# A three-helix minibinder on the helical hairpin of EspC

## The target and its site

The target is EspC, an excreted virulence factor from Streptosporangiales; the sequence here may be only one domain of it. Type VII secretion systems, the family it is named for, export small helical proteins from bacteria. Every structure, contact and ranking below is computed, and nothing has been measured, so a "binding effect" here means a prediction.

Target sequence: MAVEPVRVSMLAQNTRADARRMTEQALRLRDAAVKLRGNPMMPAWFEATVREQISRCMAAAAELEVAAQRMEEHAGDLLGRRRPR

The site covers both long helices of the target and the turn between them. The first helix offers a largely greasy stripe (V8, L11, L29, A32, A33, L36) with D18 and Q25 along it. The turn contributes N39, M41, M42 and P43. The second helix begins with W45 and F46, continues through Q53, R56 and E63, and ends near M71, E73, H74 and D77. It is therefore a long surface where hydrophobic patches alternate with charges of both signs.

The binder is a 94-residue minibinder made of three helices.

Starting sequence: GRRRRRRIREGLRRAKEMAERGEEELEELARKTRRVIKSIERAIRRAKSPAARRRLKKTLKRYKAIMKLASYSNKLSTDDRVLAKEIKADLEAS

Modelled complex:
């Protein structure tokens, strides 16, 4: 019984770690792409494709943060059910 | 409880779908970028001046950084297999 709230909280922590990793990847991709602005060998498809990928990674990270917050609220509800009344 | 767990599951599903589509697009970005890298490598071999060669090598390094970032898997470590099992068990206990 006490293990379930801890497991939910651990899942929230892992979910936030995934969100941070995706955010970091998106920012690294952005920084790398900025260094290629104005490059004469840049293909026509490049900037739009990279921008879309950055946007998708950031959107997925935001969804993971929301899910992690809801997991923490759930874990808190479970702990509240076990407190003295 | 049941409504909150459904919202968590829904949010993870949306995030997983976004990540899976993003992974497919990153693989395509990596493939297309590899072709650009090969083109630059050929241009380096044909370069007629040291300045042109240095500029192309700097450009190559920058595209290689893009390819490496696009080649990493961005799969979720907290996919819903564990979460769904935990939440379902918790719901049945109530």
């Amino acid at each position: 019984m006490a293990v379930e709230p801890v497991r939910v909280s651990m899942l929230a922590q892992n979910t936030r770690a995934d969100a941070r990793r995706m955010t970091e990847q998106a920012l690294r991709l952005r920084d790398a792409a900025v260094k290629l602005r104005g490059n004469p060998m840049m293909p026509a498809w490049f900037e739009a494709t990279v921008r879309e990928q950055i946007s998708r990674c950031m959107a997925a990270a935001a969804e993971l943060e929301v899910a992690a917050q809801r997991m923490e609220e759930h874990a808190g509800d479970l702990l509240g059910r076990r407190r003295p009344r | 409880g049941r409504r909150r767990r459904r919202r968590i599951r829904e949010g993870l599903r949306r995030a997983k779908e976004m990540a899976e589509r993003g992974e497919e697009e990153l693989e395509e970005l990596a493939r297309k970028t590899r072709r650009v890298i090969k083109s630059i490598e050929r241009a380096i071999r044909r370069a007629k001046s040291p300045a042109a060669r240095r500029r192309l090598k700097k450009t190559l390094k920058r595209y290689k950084a893009i390819m490496k970032l696009a080649s990493y898997s961005n799969k979720l470590s907290t996919d819903d297999r564990v979460l769904a099992k935990e939440i379902k068990a918790d719901l049945e206990a109530s």

Binder helix 1 runs along the target's second helix, from R4 near E73 and D77 to I40 near M41. Helix 2 covers the turn and part of the target's first helix. The following loop reaches D18 and M22, and helix 3 lies near R7 and L11. Each mutant below is compared with the parent sequence, meaning the best design up to that point.

## The turn and the middle of helix 1

The first mutant carries Y to F at position 63, in binder helix 2. It ranks about level with the parent sequence, which stays in place. Y63 sits against target L36, P43 and F46, and its side chain hydrogen-bonds to N39 and to the backbone of M42. F63 loses both hydrogen bonds but keeps the hydrophobic contacts and adds M41 and M42. The retained aromatic ring probably makes up for the missing hydroxyl.

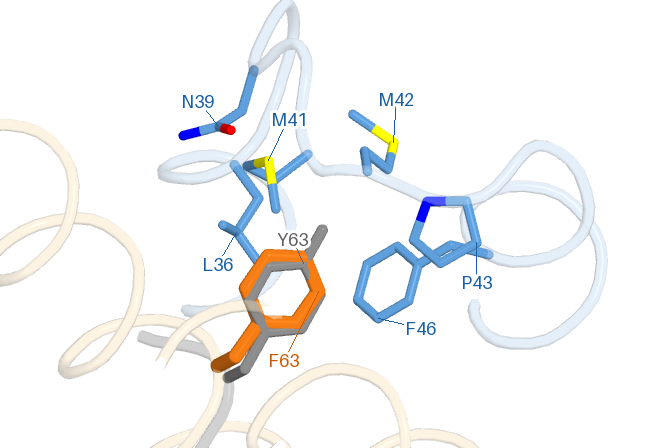
Y to F at position 63, with the old side chain in gray, the new one in orange and target residues L36, N39, M41, M42, P43 and F46 in blue. Here and below, any dashes link polar atoms that lie close in one sampled model; only those that persist from model to model count as bonds in the text.

The next mutant has L to A at position 29, in helix 1. It ranks far worse and is dropped. In the parent sequence L29 lies against target W45, T49 and V50. The alanine version has no reliable predicted placement, so there are no new contacts to compare. Alanine is probably too small to fill the space beside W45.

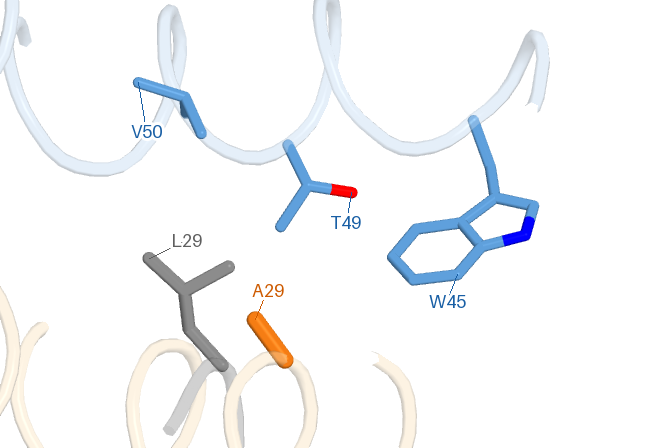
L to A at position 29, near target residues W45, T49 and V50.

Three edits on helix 1 come together next: G to N at position 22, L to Q at position 26 and K to Y at position 32. The combination ranks worse, and the parent sequence is kept. On paper the contacts hold up. N22 forms a hydrogen bond to target Q53, Q26 still touches Q53 and adds a backbone hydrogen bond to it, and Y32 stays against W45. Elsewhere, L12 loses A67 and Y63 loses its hydrogen bond to N39. Polar glutamine may suit position 26 less well than leucine, but the three edits cannot be separated.

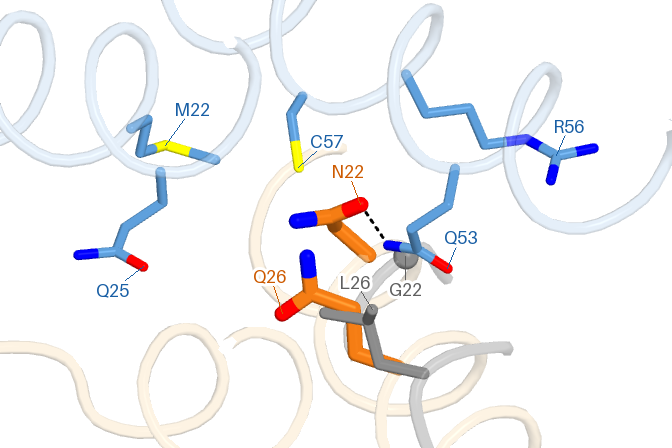
G to N at position 22 and L to Q at position 26, with target residues M22, Q25, Q53, R56 and C57.

## Along helix 1 and across to helix 3

This mutant combines L to R at position 26, V to A at position 36 and E to D at position 86. It is predicted to be severely damaging, and none of it is carried forward. Before the edits, L26 touches target Q53, V36 rests on P43, and E86 in helix 3 pairs with R7 while also contacting L11. Afterwards none of the three has a dependable placement. Each edit either shortens a side chain or puts a charge where a leucine was, so any of them could contribute.

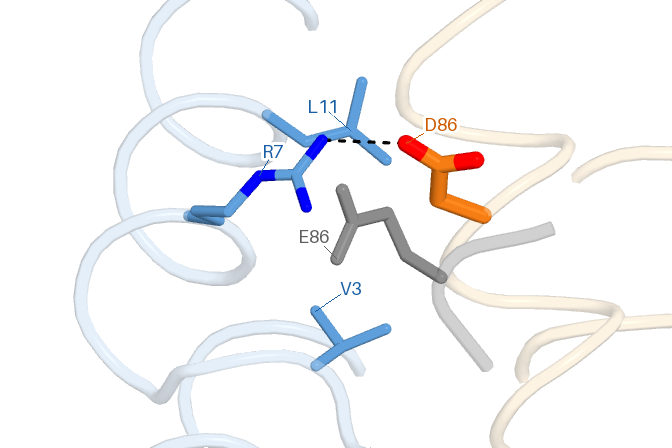
E to D at position 86, with target residues V3, R7 and L11.

At position 83 in helix 3, L is changed to F. This mutant ranks better and becomes the parent sequence. L83 lies close to target L11 without making real contact, whereas F83 rests against both L11 and M71. The larger nonpolar side chain probably reaches a greasy patch that leucine leaves open.

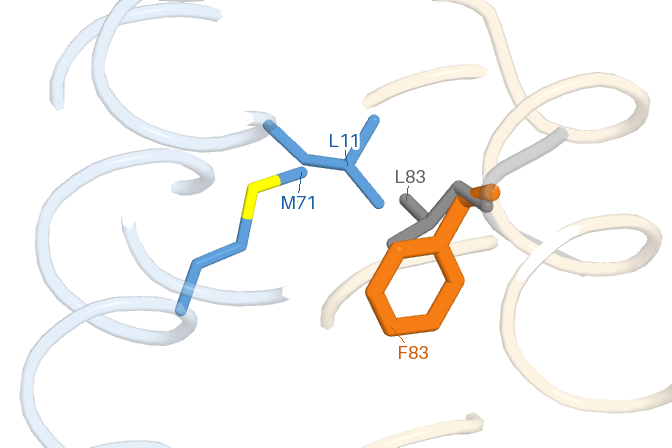
L to F at position 83, with target residues L11 and M71.

The following mutant changes A to N at position 15, N to Q at position 74 and D to W at position 90. It is predicted to be very harmful, and the parent sequence stands. A15 touches target L64, and N15 largely gives that up. N74, in the loop, contacts M22 and hydrogen-bonds to Q25; Q74 holds neither. D90 pairs with R7, while W90 sits against E4 instead. The whole binder also shifts, and I8 loses R70 and M71. Trading a negative charge near R7 for a bulky neutral ring is a plausible part of the problem, though the other two edits are just as open to blame.

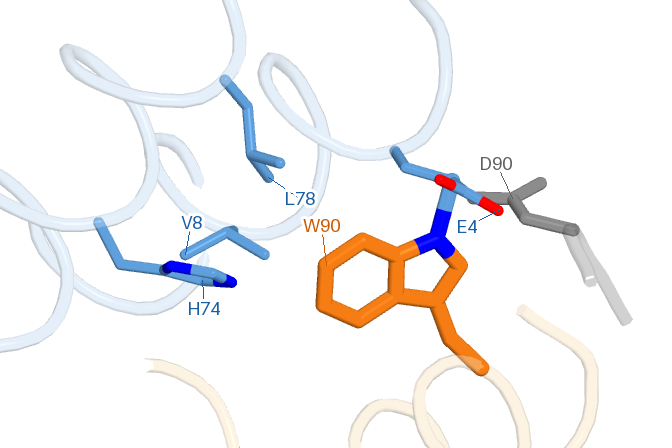
D to W at position 90, with target residues E4, V8, H74 and L78.

## Charges on helix 1, helix 2 and the end of helix 3

Next come R to V at position 14, R to M at position 62 and L to A at position 69. Together they rank far worse, and the parent sequence is unchanged. R14 forms a salt bridge with target E63, which V14 cannot make. The side chain of R62 hydrogen-bonds to the backbone of K35; M62 loses that bond but still covers K35 and L36. A69 keeps its contacts with R28 and L29 and gains a backbone hydrogen bond to Q25. The lost charge opposite E63 is a likely contributor, but the combination does not isolate it.

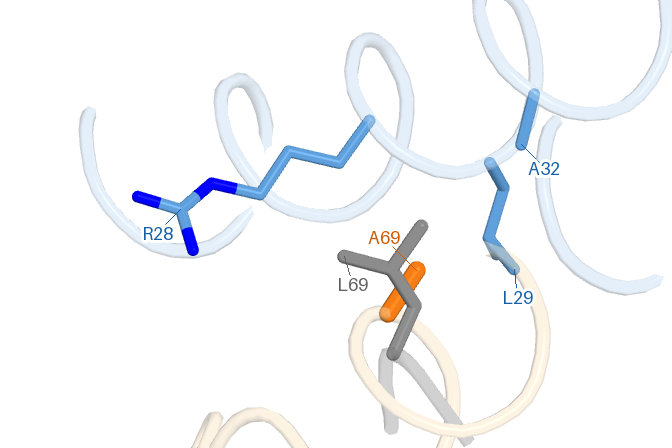
L to A at position 69, with target residues R28, L29 and A32.

Another triple mutant has L to I at position 69, D to E at position 90 and S to M at position 94. It ranks better, and all three edits enter the parent sequence. I69 keeps R28 and L29 and adds a backbone hydrogen bond to target Q25, and Y72 gains one to Q25 as well. At position 90 the change looks unfavorable: E90 loses the salt bridge with R7 and comes near E4, a like charge. M94, at the tail of the chain, touches nothing on the target, as S94 did before it. The contacts only partly explain the gain, and no single edit can claim it.

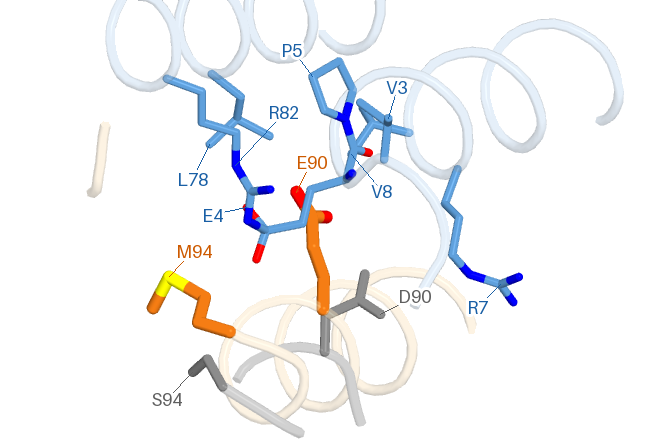
D to E at position 90 and S to M at position 94, with target residues V3, E4, P5, R7, V8, L78 and R82.

## The loop beside D18 and the R56 region

In this mutant A becomes L at position 19, S becomes M at position 77 and D becomes K at position 80. It ranks far worse and is set aside. L19 now contacts target M22, and K80 forms a salt bridge with D18, though it also approaches R21. S77 had held D18 through both backbone and side-chain hydrogen bonds; M77 loses them and touches C57 instead. Losing that polar grip on D18 may matter, but the edits remain entangled.

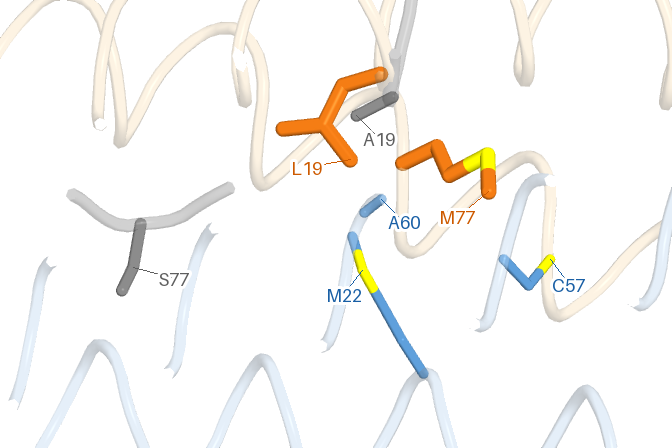
S to M at position 77 and A to L at position 19, with target residues M22, C57 and A60.

R to E at position 21, L to I at position 26 and A to L at position 93 are tried together. The outcome is predicted to be strongly damaging, so the parent sequence remains. Locally this is a surprise: E21 pairs with target R56, where R21 had been a like charge, I26 still touches Q53, and L93 reaches M1 and A2. Farther away, G22 loses its backbone hydrogen bond to Q53, and L29 moves from W45 to T49. The contacts at the edited positions do not explain the drop.

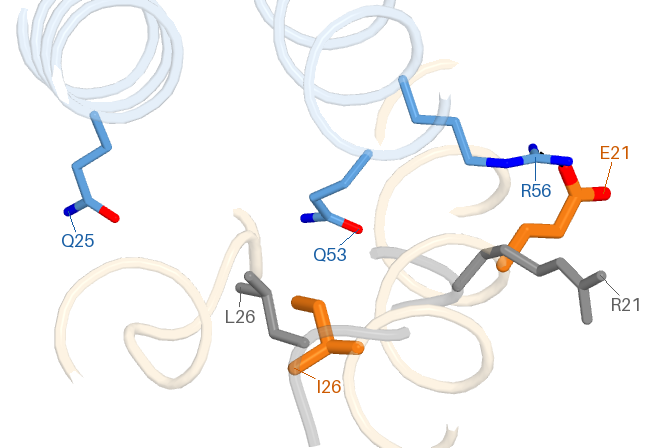
L to I at position 26 and R to E at position 21, with target residues Q25, Q53 and R56.

E to S at position 25 comes alone. It ranks far worse, and the parent sequence is kept. E25 forms a salt bridge with target R56, despite also lying near the like-charged E52. S25 comes close to Q53 and R56 without firm contact, and R21 loses its contact with R56 too. The simplest inference is that this spot needs a negative charge to answer R56.

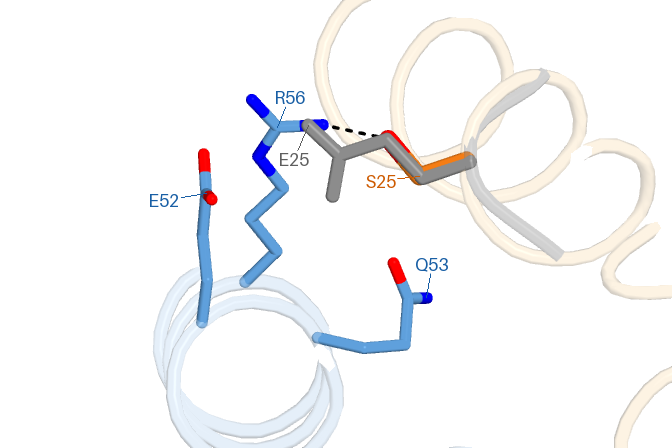
E to S at position 25, with target residues E52, Q53 and R56.

## The two ends of helix 1

At the very start of the chain, G is changed to S at position 1. The edit is predicted to be harmless, with no real change in rank, and is not carried forward. G1 has no lasting contact with the target, and S1 only comes near H74 and D77. A small change at a free end probably has little to act on.

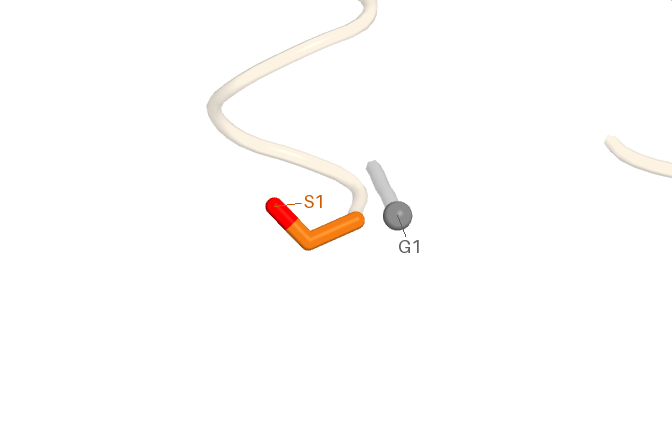
G to S at position 1, where no target residue is close enough to be drawn.

At the other end of helix 1, I is changed to V at position 40. This too is predicted to be tolerated, ranking about the same, and the parent sequence stays. Both side chains rest on target M41. The two are similar in size and greasiness, which probably accounts for the small effect.

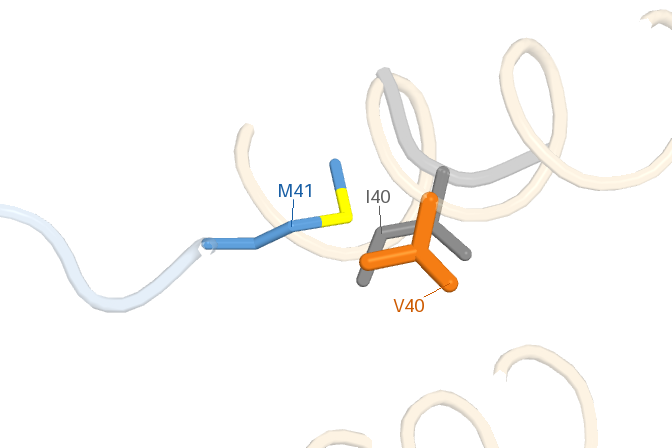
I to V at position 40, with target residue M41.

## The turn again, and the face of helix 2

G to S at position 1, Y to L at position 63 and I to L at position 87 make up this mutant. It ranks far worse and is rejected. L63 keeps target L36, M42 and F46 but loses P43 and both of tyrosine's hydrogen bonds. L87 gains L11. The serine at position 1 was harmless alone, so suspicion falls on the other two. Phenylalanine at position 63 also lost the hydrogen bonds without a drop in rank, so the missing ring is the likelier fault there, if position 63 is responsible.

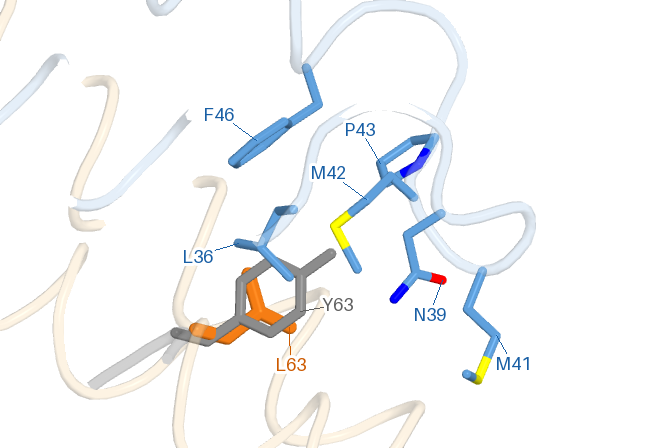
Y to L at position 63, with target residues L36, N39, M41, M42, P43 and F46.

The next combination is L to A at position 26, A to M at position 30 and I to V at position 66. It is predicted to be very harmful, and the parent sequence holds. A26 keeps only a backbone hydrogen bond to target Q53. M30 finds no target contact, just like A30. I66 in helix 2 reaches L29, A32, A33, L36 and F46, while V66 keeps only A32 and F46. Two greasy side chains have been trimmed, which probably weakens the predicted hydrophobic contact, but their shares are unknown.

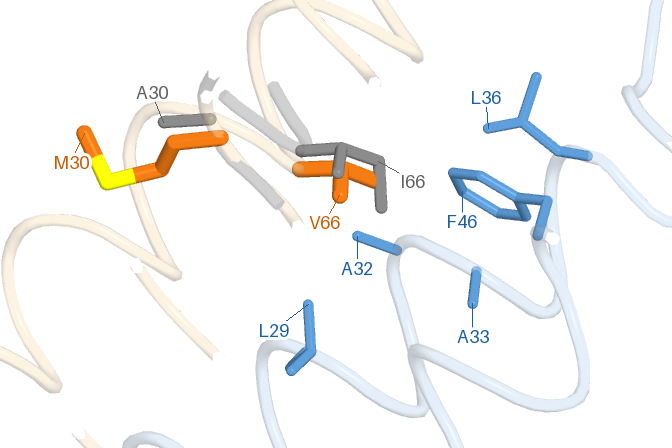
I to V at position 66 and A to M at position 30, with target residues L29, A32, A33, L36 and F46.

## The H74 end of the site and D18

Here R becomes Y at position 4, R becomes H at position 21 and E becomes A at position 90. The mutant ranks far worse, leaving the parent sequence as it was. R4 forms a salt bridge with target D77, and its side chain hydrogen-bonds to the backbone of E73. Y4 touches H74 and D77 but makes neither bond. H21 hydrogen-bonds to R56, and A90 no longer places a like charge near E4, so those sites look no poorer. The lost positive charge at position 4 is the most plausible reason, though it is not isolated.

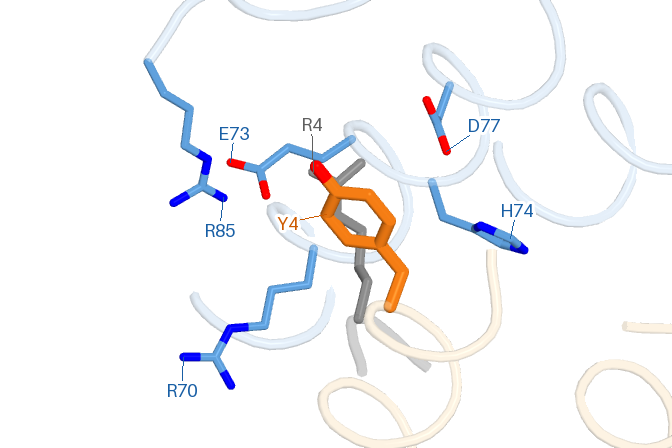
R to Y at position 4, with target residues R70, E73, H74, D77 and R85.

D to K at position 80, seen earlier in a combination, is now tested alone. It ranks far worse, and the parent sequence is retained. D80 has no steady target contact, and K80 only comes close to D18. Meanwhile S77 loses its backbone hydrogen bond to D18, L76 loses L64, and R4 loses its bond to the E73 backbone. A lysine near an aspartate should be attractive, so the contacts leave the size of this loss unexplained.

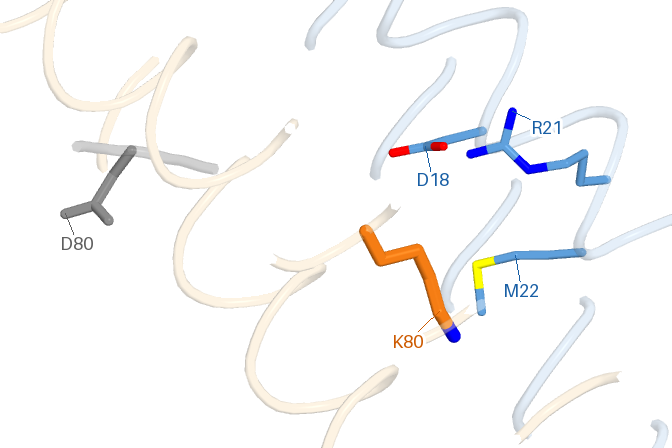
D to K at position 80, with target residues D18, R21 and M22.

The next mutant joins R to I at position 4, I to A at position 8 and E to S at position 25. It is predicted to be severely damaging and is discarded. I4 gives up the salt bridge with target D77, and A8 keeps R70 but loses M71. S25 does hydrogen-bond to Q53 and R56 this time. Since serine at position 25 is just as poor alone, it may account for much of the result, and the other two edits cannot be judged.

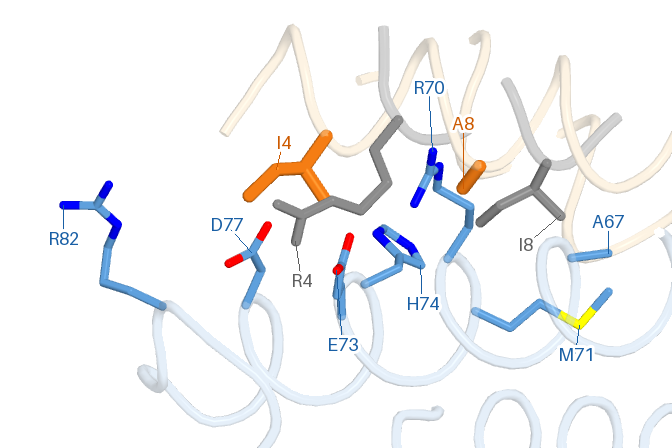
R to I at position 4 and I to A at position 8, with target residues A67, R70, M71, E73, H74, D77 and R82.

## The helix 3 contact with M71

F is changed to I at position 83. This mutant ranks worse, and the parent sequence is kept. F83 rests against target M71, while I83 has no steady contact with the target. R4 and R5 also lose contacts, with E73 and H74 respectively. As with the original leucine, an aliphatic side chain here probably falls short of what the ring reaches.

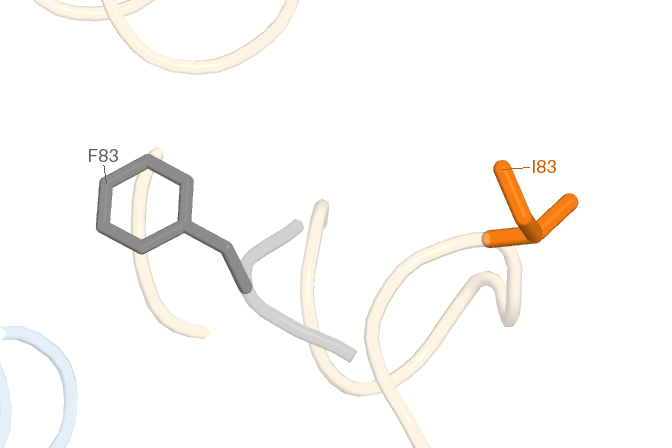
F to I at position 83, where no target residue is close enough to be drawn.

The best design overall is therefore the parent sequence that includes L to F at position 83, L to I at position 69, D to E at position 90 and S to M at position 94. It ranks far better than the starting design, and its interface is predicted with confidence.

Final sequence: GRRRRRRIREGLRRAKEMAERGEEELEELARKTRRVIKSIERAIRRAKSPAARRRLKKTLKRYKAIMKIASYSNKLSTDDRVFAKEIKAELEAM

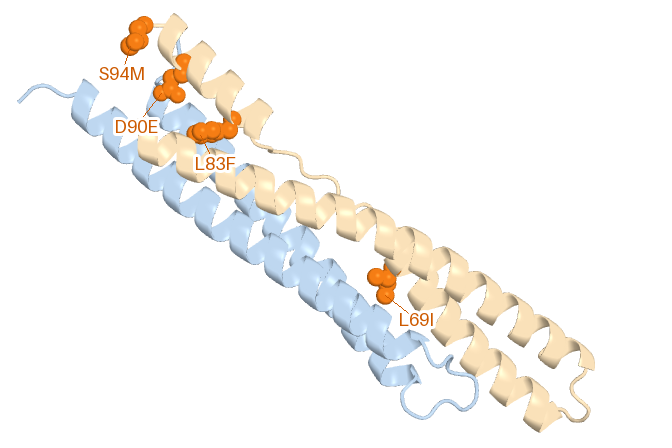
The whole final complex, with the target in pale blue, the binder in pale orange and the side chains that differ from the start as orange spheres.

## What this target wants from a binder

The predictions favor greasy side chains of the right size along the hydrophobic stripe. The clearest cases are leucine at binder position 29, beside target W45, and phenylalanine at position 83, beside M71; smaller or aliphatic replacements there rank lower. Position 40 accepts either isoleucine or valine against M41. At position 63, by the turn, tyrosine and phenylalanine do equally well, while leucine appears only in a failed combination, so an aromatic ring is the safer choice. Leucine at position 26 and isoleucine at position 66 also look worth keeping, but their replacements were only ever tested alongside other edits.

Charge matters at particular points. Glutamate at position 25, facing R56, has the strongest support, because its loss is damaging by itself. Arginine at position 4, near E73 and D77, and at position 14, near E63, fits the same logic with weaker evidence. Near D18, the predictions favor keeping serine at position 77, tentatively, and avoiding lysine at position 80, firmly.

Isoleucine at position 69, glutamate at position 90 and methionine at position 94 are favored as a set, with no way to tell which matters. The first residue tolerates change. A new contact is no guarantee either: several mutants gain a salt bridge or hydrogen bond at the edited position and still rank far worse, so each edit is best judged by its effect on the whole interface.